# Antibody side chains at a polar loop of TBC1D23

This site on chicken TBC1 domain family member 23 (TBC1D23) consists of a glycine-containing loop and neighbouring helices, with exposed backbone and charged side chains. Water solvates such groups well, so a binder must make up for the interactions it displaces. The binder here is an antibody Fv. All structures and outcomes come from computational prediction, and none has been measured experimentally.

Target sequence: QLPADLRAKVWKIALNVVGKGDSLASWDGCLDLPEQSIIHKDCQELIDRLSVPEDEKSVLLLDIESVITFYCKSRNVKYSSCLGWIHLLRPLVHLRLPRSDLYNCFYAIMNKYIPRDCFLKGRPFHLFRLLLQYHEPELCSFLDTKKMTPDSYALNWLGSLFSYYCSTEVTQAIWDGYLQQA

Starting design: VH: EVQLVQSGAEVKKPGESLKISCKGSGYSFNYYMIAWVRQMPGKGLEWMGMIYPDDEDTRYSPSFQGQVTISADKSITTAYLQWSSLKASDTAMYYCARLDYGEYGYFDYWGQGTLVTVSS VL: DIVMTQTPLSSPVTLGQPASISCRSSQSLVSHEGNTYLSWLQQRPGQPPRLLIYKISNRFSGVPDRFSGSGAGTDFTLKISRVEAEDVGVYYCMQATHFPLTFGGGTKVEIK

Computed backbone of the complex, before any changes:
């Protein structure tokens, strides 16, 4: 497991973002998407759960909201709370990255590790359930009794790179191993 | 040795499309920005935009936003500059250049240039 | 956009004599982290540009020591201690601290 102060450097190298500079420098700074209030609310909820001084929270809120807003504008994507982006950002925010690094890491994760078609019902999620049933039959049976389909629980995991359902510490330990295997 | 080799000179008419290329070799292509720089006849240098080939993150100068498309194919270590409809004012020399934007902020290796001539 | 103003526009120099080129930016080129991404390029006739100096004063590999850079903030200078025939060309300053990246208008160095 990586020491906390080294983790930011190692992740930037593993995500290959050191050479990118400040992507937000090209942004007009406007927080004016039609869905902006939803973005703000989700960012606020994330910030409220952080153990940081109140005077730092307003800066972090602006940084996170800016990252999401610019990403949506640059990729022409409409934000939705169910995409799980807050859960992807949570482990990165805990590294206390400058805004430019936060954006570049988020962009790299979205491009390299988040399947564009992870929301499709069908063969990938069906295969996942078959493997789960083979290896963890009691868990698979429990999920079936709760009427949870593979696309519902796997989507949150795959869409958030396993951050959904895990603490920040656990998620960072998972990402330490996963990102270094590249 | 680091090399950026560009496609050959082009003579085109207004309204035609064009895609020129820049092939990088001798370095890890995916770890550096590739920028495009325009030099109009007898004029200075103008930064047009750049791309990070590894994740295709593309940034344009405001002066060129919507005027050109910058892209890359990392499997063949090649970056592209593309026009959908050329104008006579696009007549210029076009250079590609390698940039480590985050660390040093300089263009260390340049292509030989591609002369594009647009005339009726 | 950051405007990069170079003076003089043309610098005719006697062989073996010094040349000095000035570059002024419309605002500070110091990043939040204290770095100044100011470079100097040389473009010989008929050739692509090549890097001479990066981060104000660092010579790029293979650049002769007669080239030196200095400055801070908004005012920067490239000096050639003894101009040689091969130094004929146009010199550009360039900044990468701010977006968009911008070049100076160029200074033509030529032999009298």
């Amino acid at each position: 497991q990586l020491p906390a102060d080294l983790r930011a450097k190692v992740w930037k190298i593993a995500l290959n973002v050191v050479g990118k500079g400040d992507s937000l420098a090209s942004w007009d700074g406007c927080l004016d998407l039609p869905e902006q209030s939803i973005i703000h609310k989700d960012c606020q909820e994330l910030i409220d759960r952080l153990s940081v001084p109140e005077d730092e929270k307003s800066v972090l809120l602006l940084d996170i909201e800016s990252v999401i807003t610019f990403y949506c504008k640059s990729r022409n994507v409409k934000y939705s709370s169910c995409l799980g982006w807050i859960h992807l950002l949570r482990p990165l925010v805990h590294l206390r990255l400058p805004r430019s690094d936060l954006y570049n890491c988020f962009y790299a994760i979205m491009n390299k590790y988040i399947p564009r078609d992870c929301f499709l019902k069908g063969r990938p999620f069906h295969l996942f359930r078959l493997l789960l049933q083979y290896h963890e039959p009691e868990l698979c049976s429990f999920l079936d009794t709760k009427k949870m389909t593979p696309d519902s629980y796997a989507l949150n995991w795959l869409g958030s790179l396993f951050s959904y359902y895990c603490s920040t510490e656990v998620t960072q330990a998972i990402w330490d191993g996963y990102l270094q295997q590249a | 040795e680091v090399q950026l080799v560009q496609s050959g000179a082009e003579v085109k008419k207004p309204g035609e499309s064009l895609k020129i290329s820049c092939k990088g070799s001798g370095y890890s292509f995916n770890y550096y920005m590739i920028a495009w720089v325009r030099q109009m006849p007898g004029k200075g240098l103008e930064w047009m935009g750049m791309i990070y080939p590894d994740d295709e993150d593309t940034r344009y100068s405001p002066s060129f936003q919507g005027q050109v498309t910058i892209s890359a194919d990392k499997s063949i270590t090649t970056a592209y500059l593309q026009w959908s409809s050329l104008k006579a004012s696009d007549t210029a020399m076009y250079y590609c250049a390698r940039l480590d934007y985050g660390e040093y902020g300089y263009f260390d290796y340049w292509g030989q240039g591609t002369l594009v001539t647009v005339s009726s | 956009d950051i405007v990069m103003t170079q003076t003089p526009l043309s610098s005719p120099v006697t062989l073996g004599q010094p040349a000095s080129i000035s570059c002024r930016s419309s605002q500070s080129l110091v990043s939040h982290e204290g770095n100044t991404y100011l470079s100097w390029l040389q473009q010989r006739p008929g050739q692509p540009p090549r890097l001479l100096i990066y981060k104000i004063s660092n010579r790029f590999s293979g650049v002769p020591d007669r080239f030196s850079g200095s400055g801070a903030g908004t005012d920067f200078t490239l000096k050639i201690s003894r101009v040689e025939a091969e130094d004929v060309g146009v010199y550009y300053c360039m900044q990468a601290t701010h977006f968009p990246l911008t070049f100076g208008g160029g200074t033509k160095v030529e032999i009298k």

The prefixes H: and L: mark the antibody's heavy and light chains, and unprefixed residues belong to the target. Numbering is sequential along each chain. Each design is made from, and compared with, the best one so far, called the reference.

## 1. L:p.Phe99His

In the starting design, L:Phe99 in CDR-L3 rests against the helical residues Ala25 and Ser26. With histidine in its place, predicted affinity falls, and phenylalanine stays.

Histidine still touches both residues and hydrogen bonds to their backbone. However, H:Asn30 and H:Tyr52 lose contacts with Asn16, and H:Asp55 loses its backbone bond to Asn111. The new polar contacts may come at the cost of the heavy chain's fit.

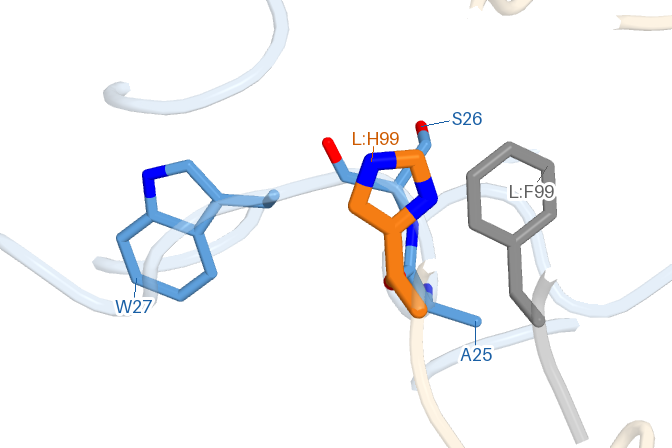
L:p.Phe99His beside Ala25, Ser26 and Trp27, with the old side chain gray, the new one orange and target residues blue. Throughout, dashed lines are the polar contacts of just the one model drawn; only those that persist from model to model count as bonds in the text.

## 2. H:p.Asn30Gln

H:Asn30 in CDR-H1 hydrogen bonds through its backbone to Asn16 in the target loop. Lengthening it to glutamine is predicted to be deleterious, so the reference stands.

The backbone bond persists, while H:Arg59 leaves Ser23 for Tyr103. The longer amide gains no contact and may simply add flexibility.

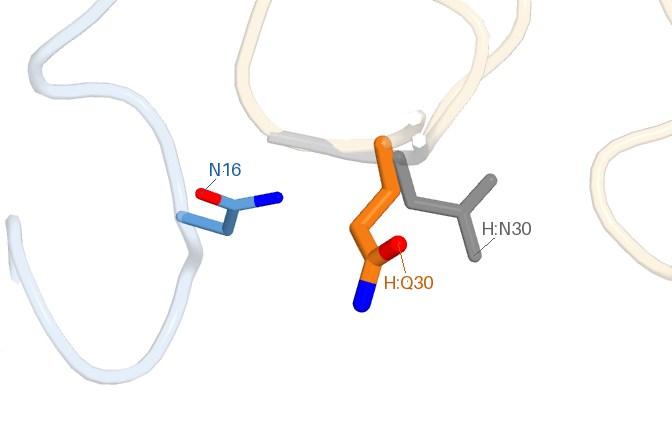
H:p.Asn30Gln beside Asn16.

## 3. H:p.Asn30Thr

The same asparagine, with its backbone bond to Asn16, now becomes threonine. Predicted affinity rises, and this design becomes the reference.

The contacts are unchanged and do not explain the gain. A short, β-branched side chain may steady the backbone in a way that asparagine and glutamine do not.

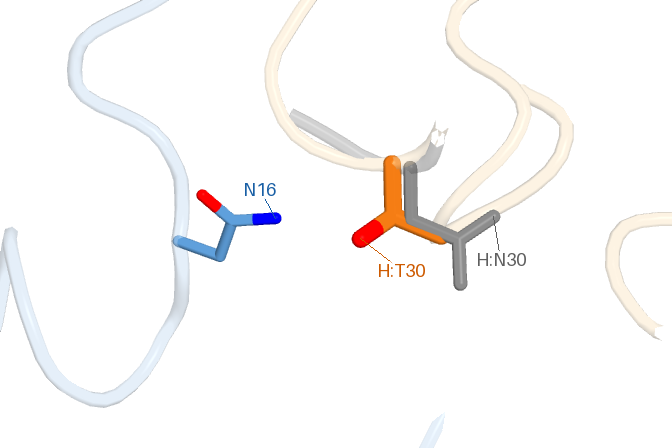
H:p.Asn30Thr beside Asn16.

## 4. H:p.Tyr31Thr

Next along CDR-H1, H:Tyr31 lies against Asn16. Its mutation to threonine is predicted to be beneficial and is carried forward alongside H:Thr30.

Threonine only grazes Asn16 and Gly19, so added contact is an unlikely cause. The bulky ring may have been awkward to accommodate beside the target loop.

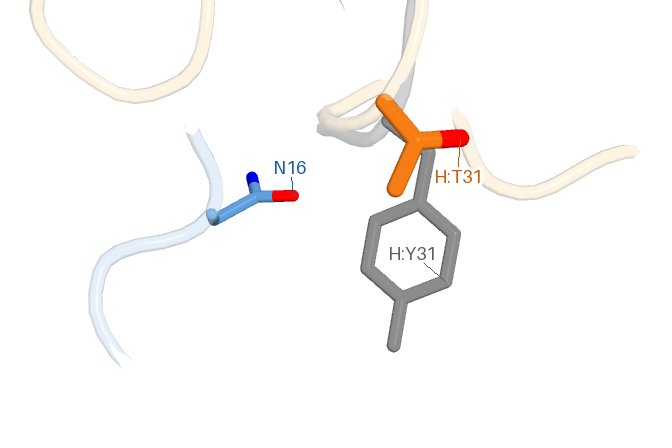
H:p.Tyr31Thr next to Asn16.

## 5. H:p.Met33Ile

This design puts branched isoleucine in place of H:Met33, a CDR-H1 residue that leans on Lys20. Predicted affinity is about the same, and methionine stays.

Isoleucine also meets Lys20, suggesting that either hydrophobic side chain can cover the lysine's hydrocarbon stem. Elsewhere, H:Arg59 exchanges Ser23 for Ser26 and Phe70, and H:Tyr52 loses a hydrogen bond to Asn16.

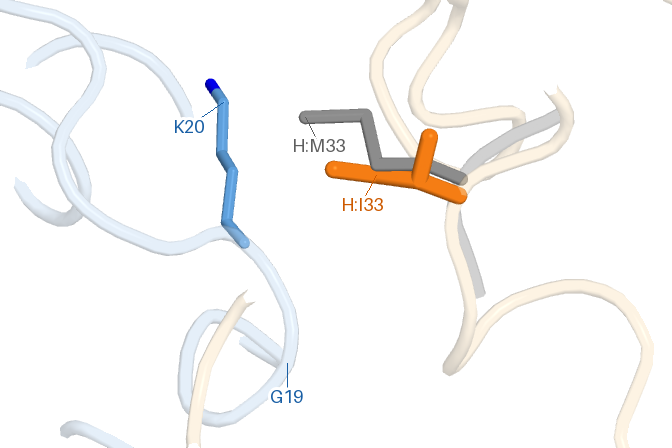
H:p.Met33Ile with Gly19 and Lys20.

## 6. H:p.Met33Glu

Glutamate introduces a negative charge where H:Met33 touches Lys20. The mutation is predicted to be neutral and is not kept.

Glutamate hydrogen bonds to the Gly21 backbone but forms no salt bridge with Lys20. H:Arg59 and H:Tyr52 change as they do with isoleucine, and H:Asp57 gains a bond to Ser23. The polar gains plausibly offset lost packing and the cost of desolvating a charge.

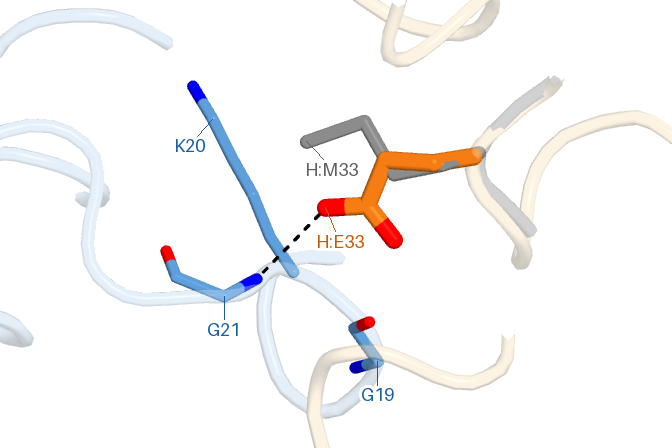
H:p.Met33Glu with Gly19, Lys20 and Gly21.

## 7. H:p.Tyr101Leu

H:Tyr101 in CDR-H3 lies over Lys20 and Gly21. Replacing it with leucine leaves predicted affinity essentially level, and the reference keeps tyrosine.

Leucine makes only glancing contact with Gly19, Lys20 and Gly21, and the backbone bond between H:Gly102 and Gly19 disappears. These losses appear to cost little, suggesting that the aromatic ring is dispensable.

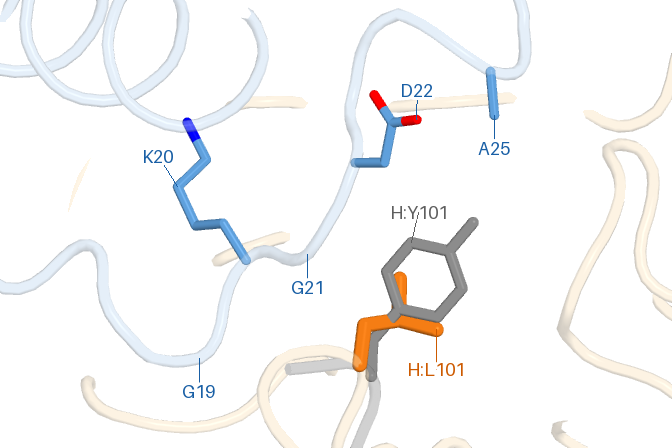
H:p.Tyr101Leu near Gly19, Lys20, Gly21, Asp22 and Ala25.

## 8. H:p.Met33Trp

H:Met33, still against Lys20, becomes the much larger tryptophan. Predicted affinity rises slightly, making this the reference.

The indole both covers Lys20 and hydrogen bonds to its backbone. Methionine, isoleucine and glutamate each provide only packing or a hydrogen bond, so the combination may explain the small advantage. Neighbours also adjust: H:Asp54 and H:Asp55 settle against Lys112, and H:Arg59 bonds to Ser26. In exchange, H:Asp55 leaves Asn111 and H:Tyr52 loses a bond to Asn16.

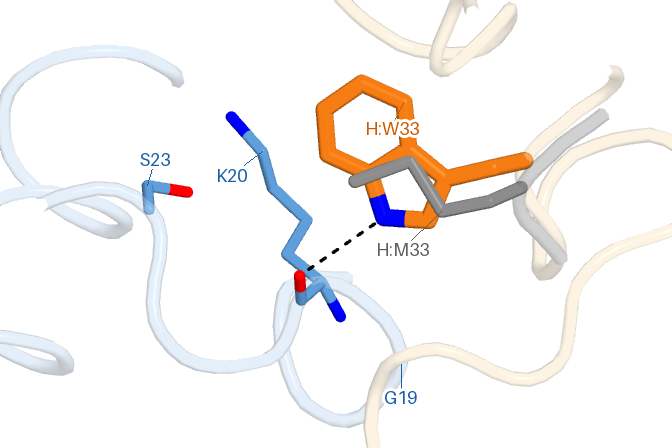
H:p.Met33Trp with Gly19, Lys20 and Ser23.

## 9. H:p.Gly102Tyr

H:Gly102 in CDR-H3 pairs backbone to backbone with Gly19. Giving it a tyrosine side chain is predicted to be neutral, so glycine remains.

Tyrosine lies against Val18 and Gly19 and hydrogen bonds to the Gly19 backbone. Among other shifts, H:Thr30 and H:Asp54 lose their bonds to Asn16, which may cancel the value of the added surface.

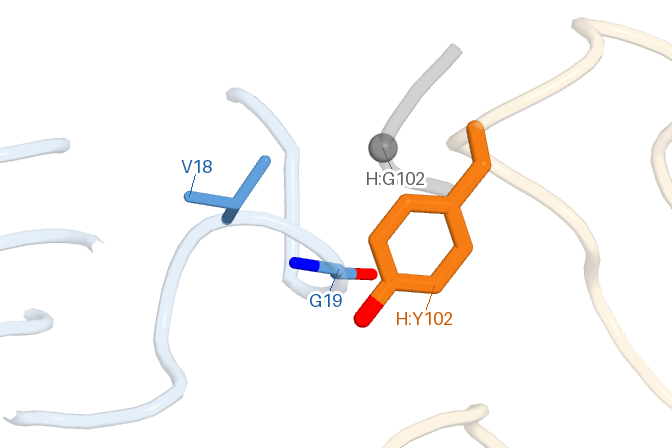
H:p.Gly102Tyr beside Val18 and Gly19, with the old binder superimposed on the new pose.

## 10. L:p.Ser31Gln

L:Ser31 in CDR-L1 has no persistent contact with the target. When it becomes glutamine, predicted affinity hardly moves, and serine is retained.

Glutamine also finds no stable partner, and its amide probably stays in solvent.

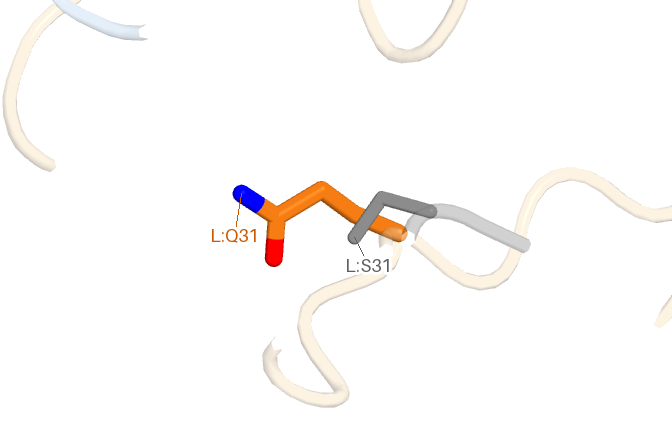
L:p.Ser31Gln, with no target residue near enough to be drawn.

## 11. L:p.Ser31Phe

Phenylalanine replaces the same unengaged serine. The predicted effect is neutral, and the reference is unchanged.

The ring reaches Ala25, and CDR-L3 gains contacts with Ser26. However, L:Glu33 comes close to the similarly charged Asp22, while H:Asp54 and H:Arg59 lose contacts. Repulsion and these losses may balance the new packing.

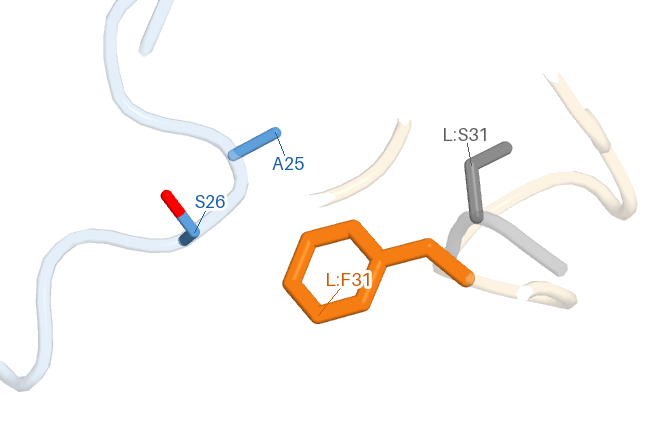
L:p.Ser31Phe with Ala25 and Ser26.

## 12. L:p.Ser31His

L:Ser31, still without a target partner, is mutated to histidine. Predicted affinity rises, and the design takes over as the reference.

Histidine sits against Asp22 and hydrogen bonds to it, while H:Tyr101 gains contact with Gly21. A rigid ring bearing a hydrogen bond donor seems to suit this carboxylate: serine is shorter, glutamine is more flexible, and phenylalanine has no side-chain donor.

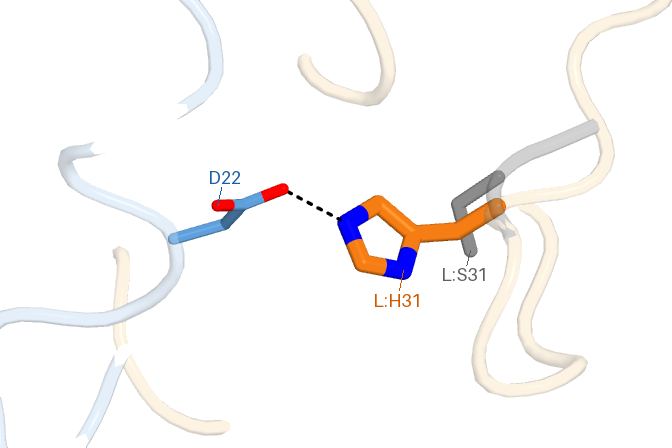
L:p.Ser31His beside Asp22.

## 13. L:p.Phe99His

The mutation from design 1 returns in the current reference, where L:Phe99 still touches Ala25 and Ser26. This time it is predicted to be neutral, and phenylalanine is kept.

Histidine preserves the packing without its earlier backbone bonds, and H:Glu56 gains a salt bridge with Arg116. The heavy chain loses no contacts, which may be why the earlier penalty is absent.

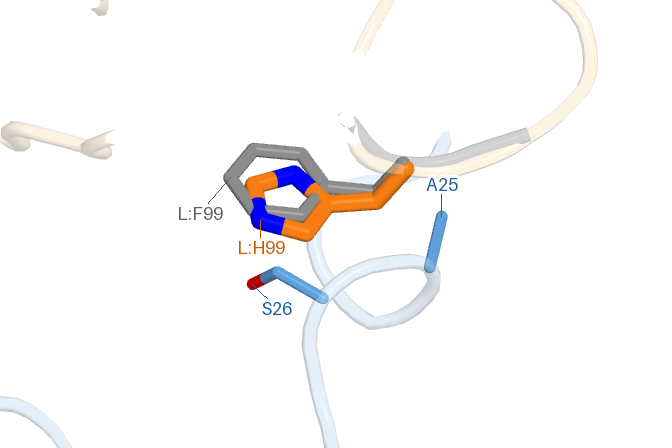
L:p.Phe99His with Ala25 and Ser26.

## 14. H:p.Asp57Ala

H:Asp57 in CDR-H2 forms a salt bridge with Lys20 and nestles against both that lysine and Tyr107. Trimming it to alanine is predicted to be deleterious, so aspartate stays.

Alanine scarcely reaches either residue, and the salt bridge is gone. H:Tyr52 also loses contact with Gly19, and H:Asp54 loses its bond to Asn16 and its packing against Lys112. The carboxylate probably both complements the lysine's charge and helps seat CDR-H2.

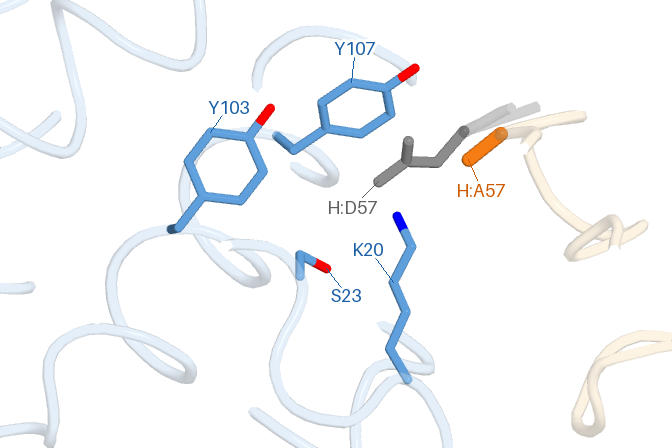
H:p.Asp57Ala among Lys20, Ser23, Tyr103 and Tyr107.

## The final design

Design 12 is the best overall, with a predicted affinity far above that of the start and a confidently modelled interface. It carries H:p.Asn30Thr, H:p.Tyr31Thr, H:p.Met33Trp and L:p.Ser31His.

Final sequence: VH: EVQLVQSGAEVKKPGESLKISCKGSGYSFTTYWIAWVRQMPGKGLEWMGMIYPDDEDTRYSPSFQGQVTISADKSITTAYLQWSSLKASDTAMYYCARLDYGEYGYFDYWGQGTLVTVSS VL: DIVMTQTPLSSPVTLGQPASISCRSSQSLVHHEGNTYLSWLQQRPGQPPRLLIYKISNRFSGVPDRFSGSGAGTDFTLKISRVEAEDVGVYYCMQATHFPLTFGGGTKVEIK

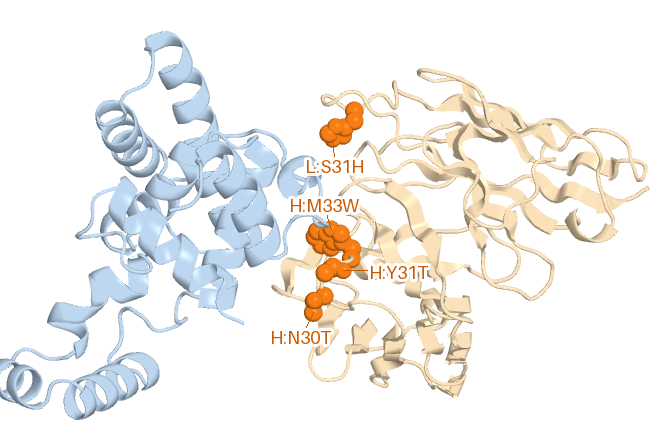
The final complex, with the target pale blue, the binder pale orange and side chains that differ from the start as orange spheres.

## What this target wants from a binder

The predictions favor a binder that surrounds Lys20 with acidic and aromatic side chains. H:Asp55 and H:Asp57 meet its charge, H:Tyr52 and H:Trp33 lie against it, and H:Asp54 pairs with Lys112 nearby. Of these acids, only H:Asp57 is tested by mutation, and tryptophan's advantage over methionine is slight.

Near Asn16, the predictions favor the compact side chains of H:Thr30 and H:Thr31. At Asp22 they favor the polar ring of L:His31, with L:His32 also hydrogen bonding there in the final model. L:Phe99 covers Ala25 and Ser26, where histidine is at best neutral. CDR-H3 tolerates the substitutions tried at H:Tyr101 and H:Gly102 without predicted benefit.

The models argue against removing the H:Asp57 carboxylate, putting glutamine in place of H:Thr30, or restoring tyrosine in place of H:Thr31. They also suggest caution with any new contact that comes at the expense of the heavy chain's hold on Asn16.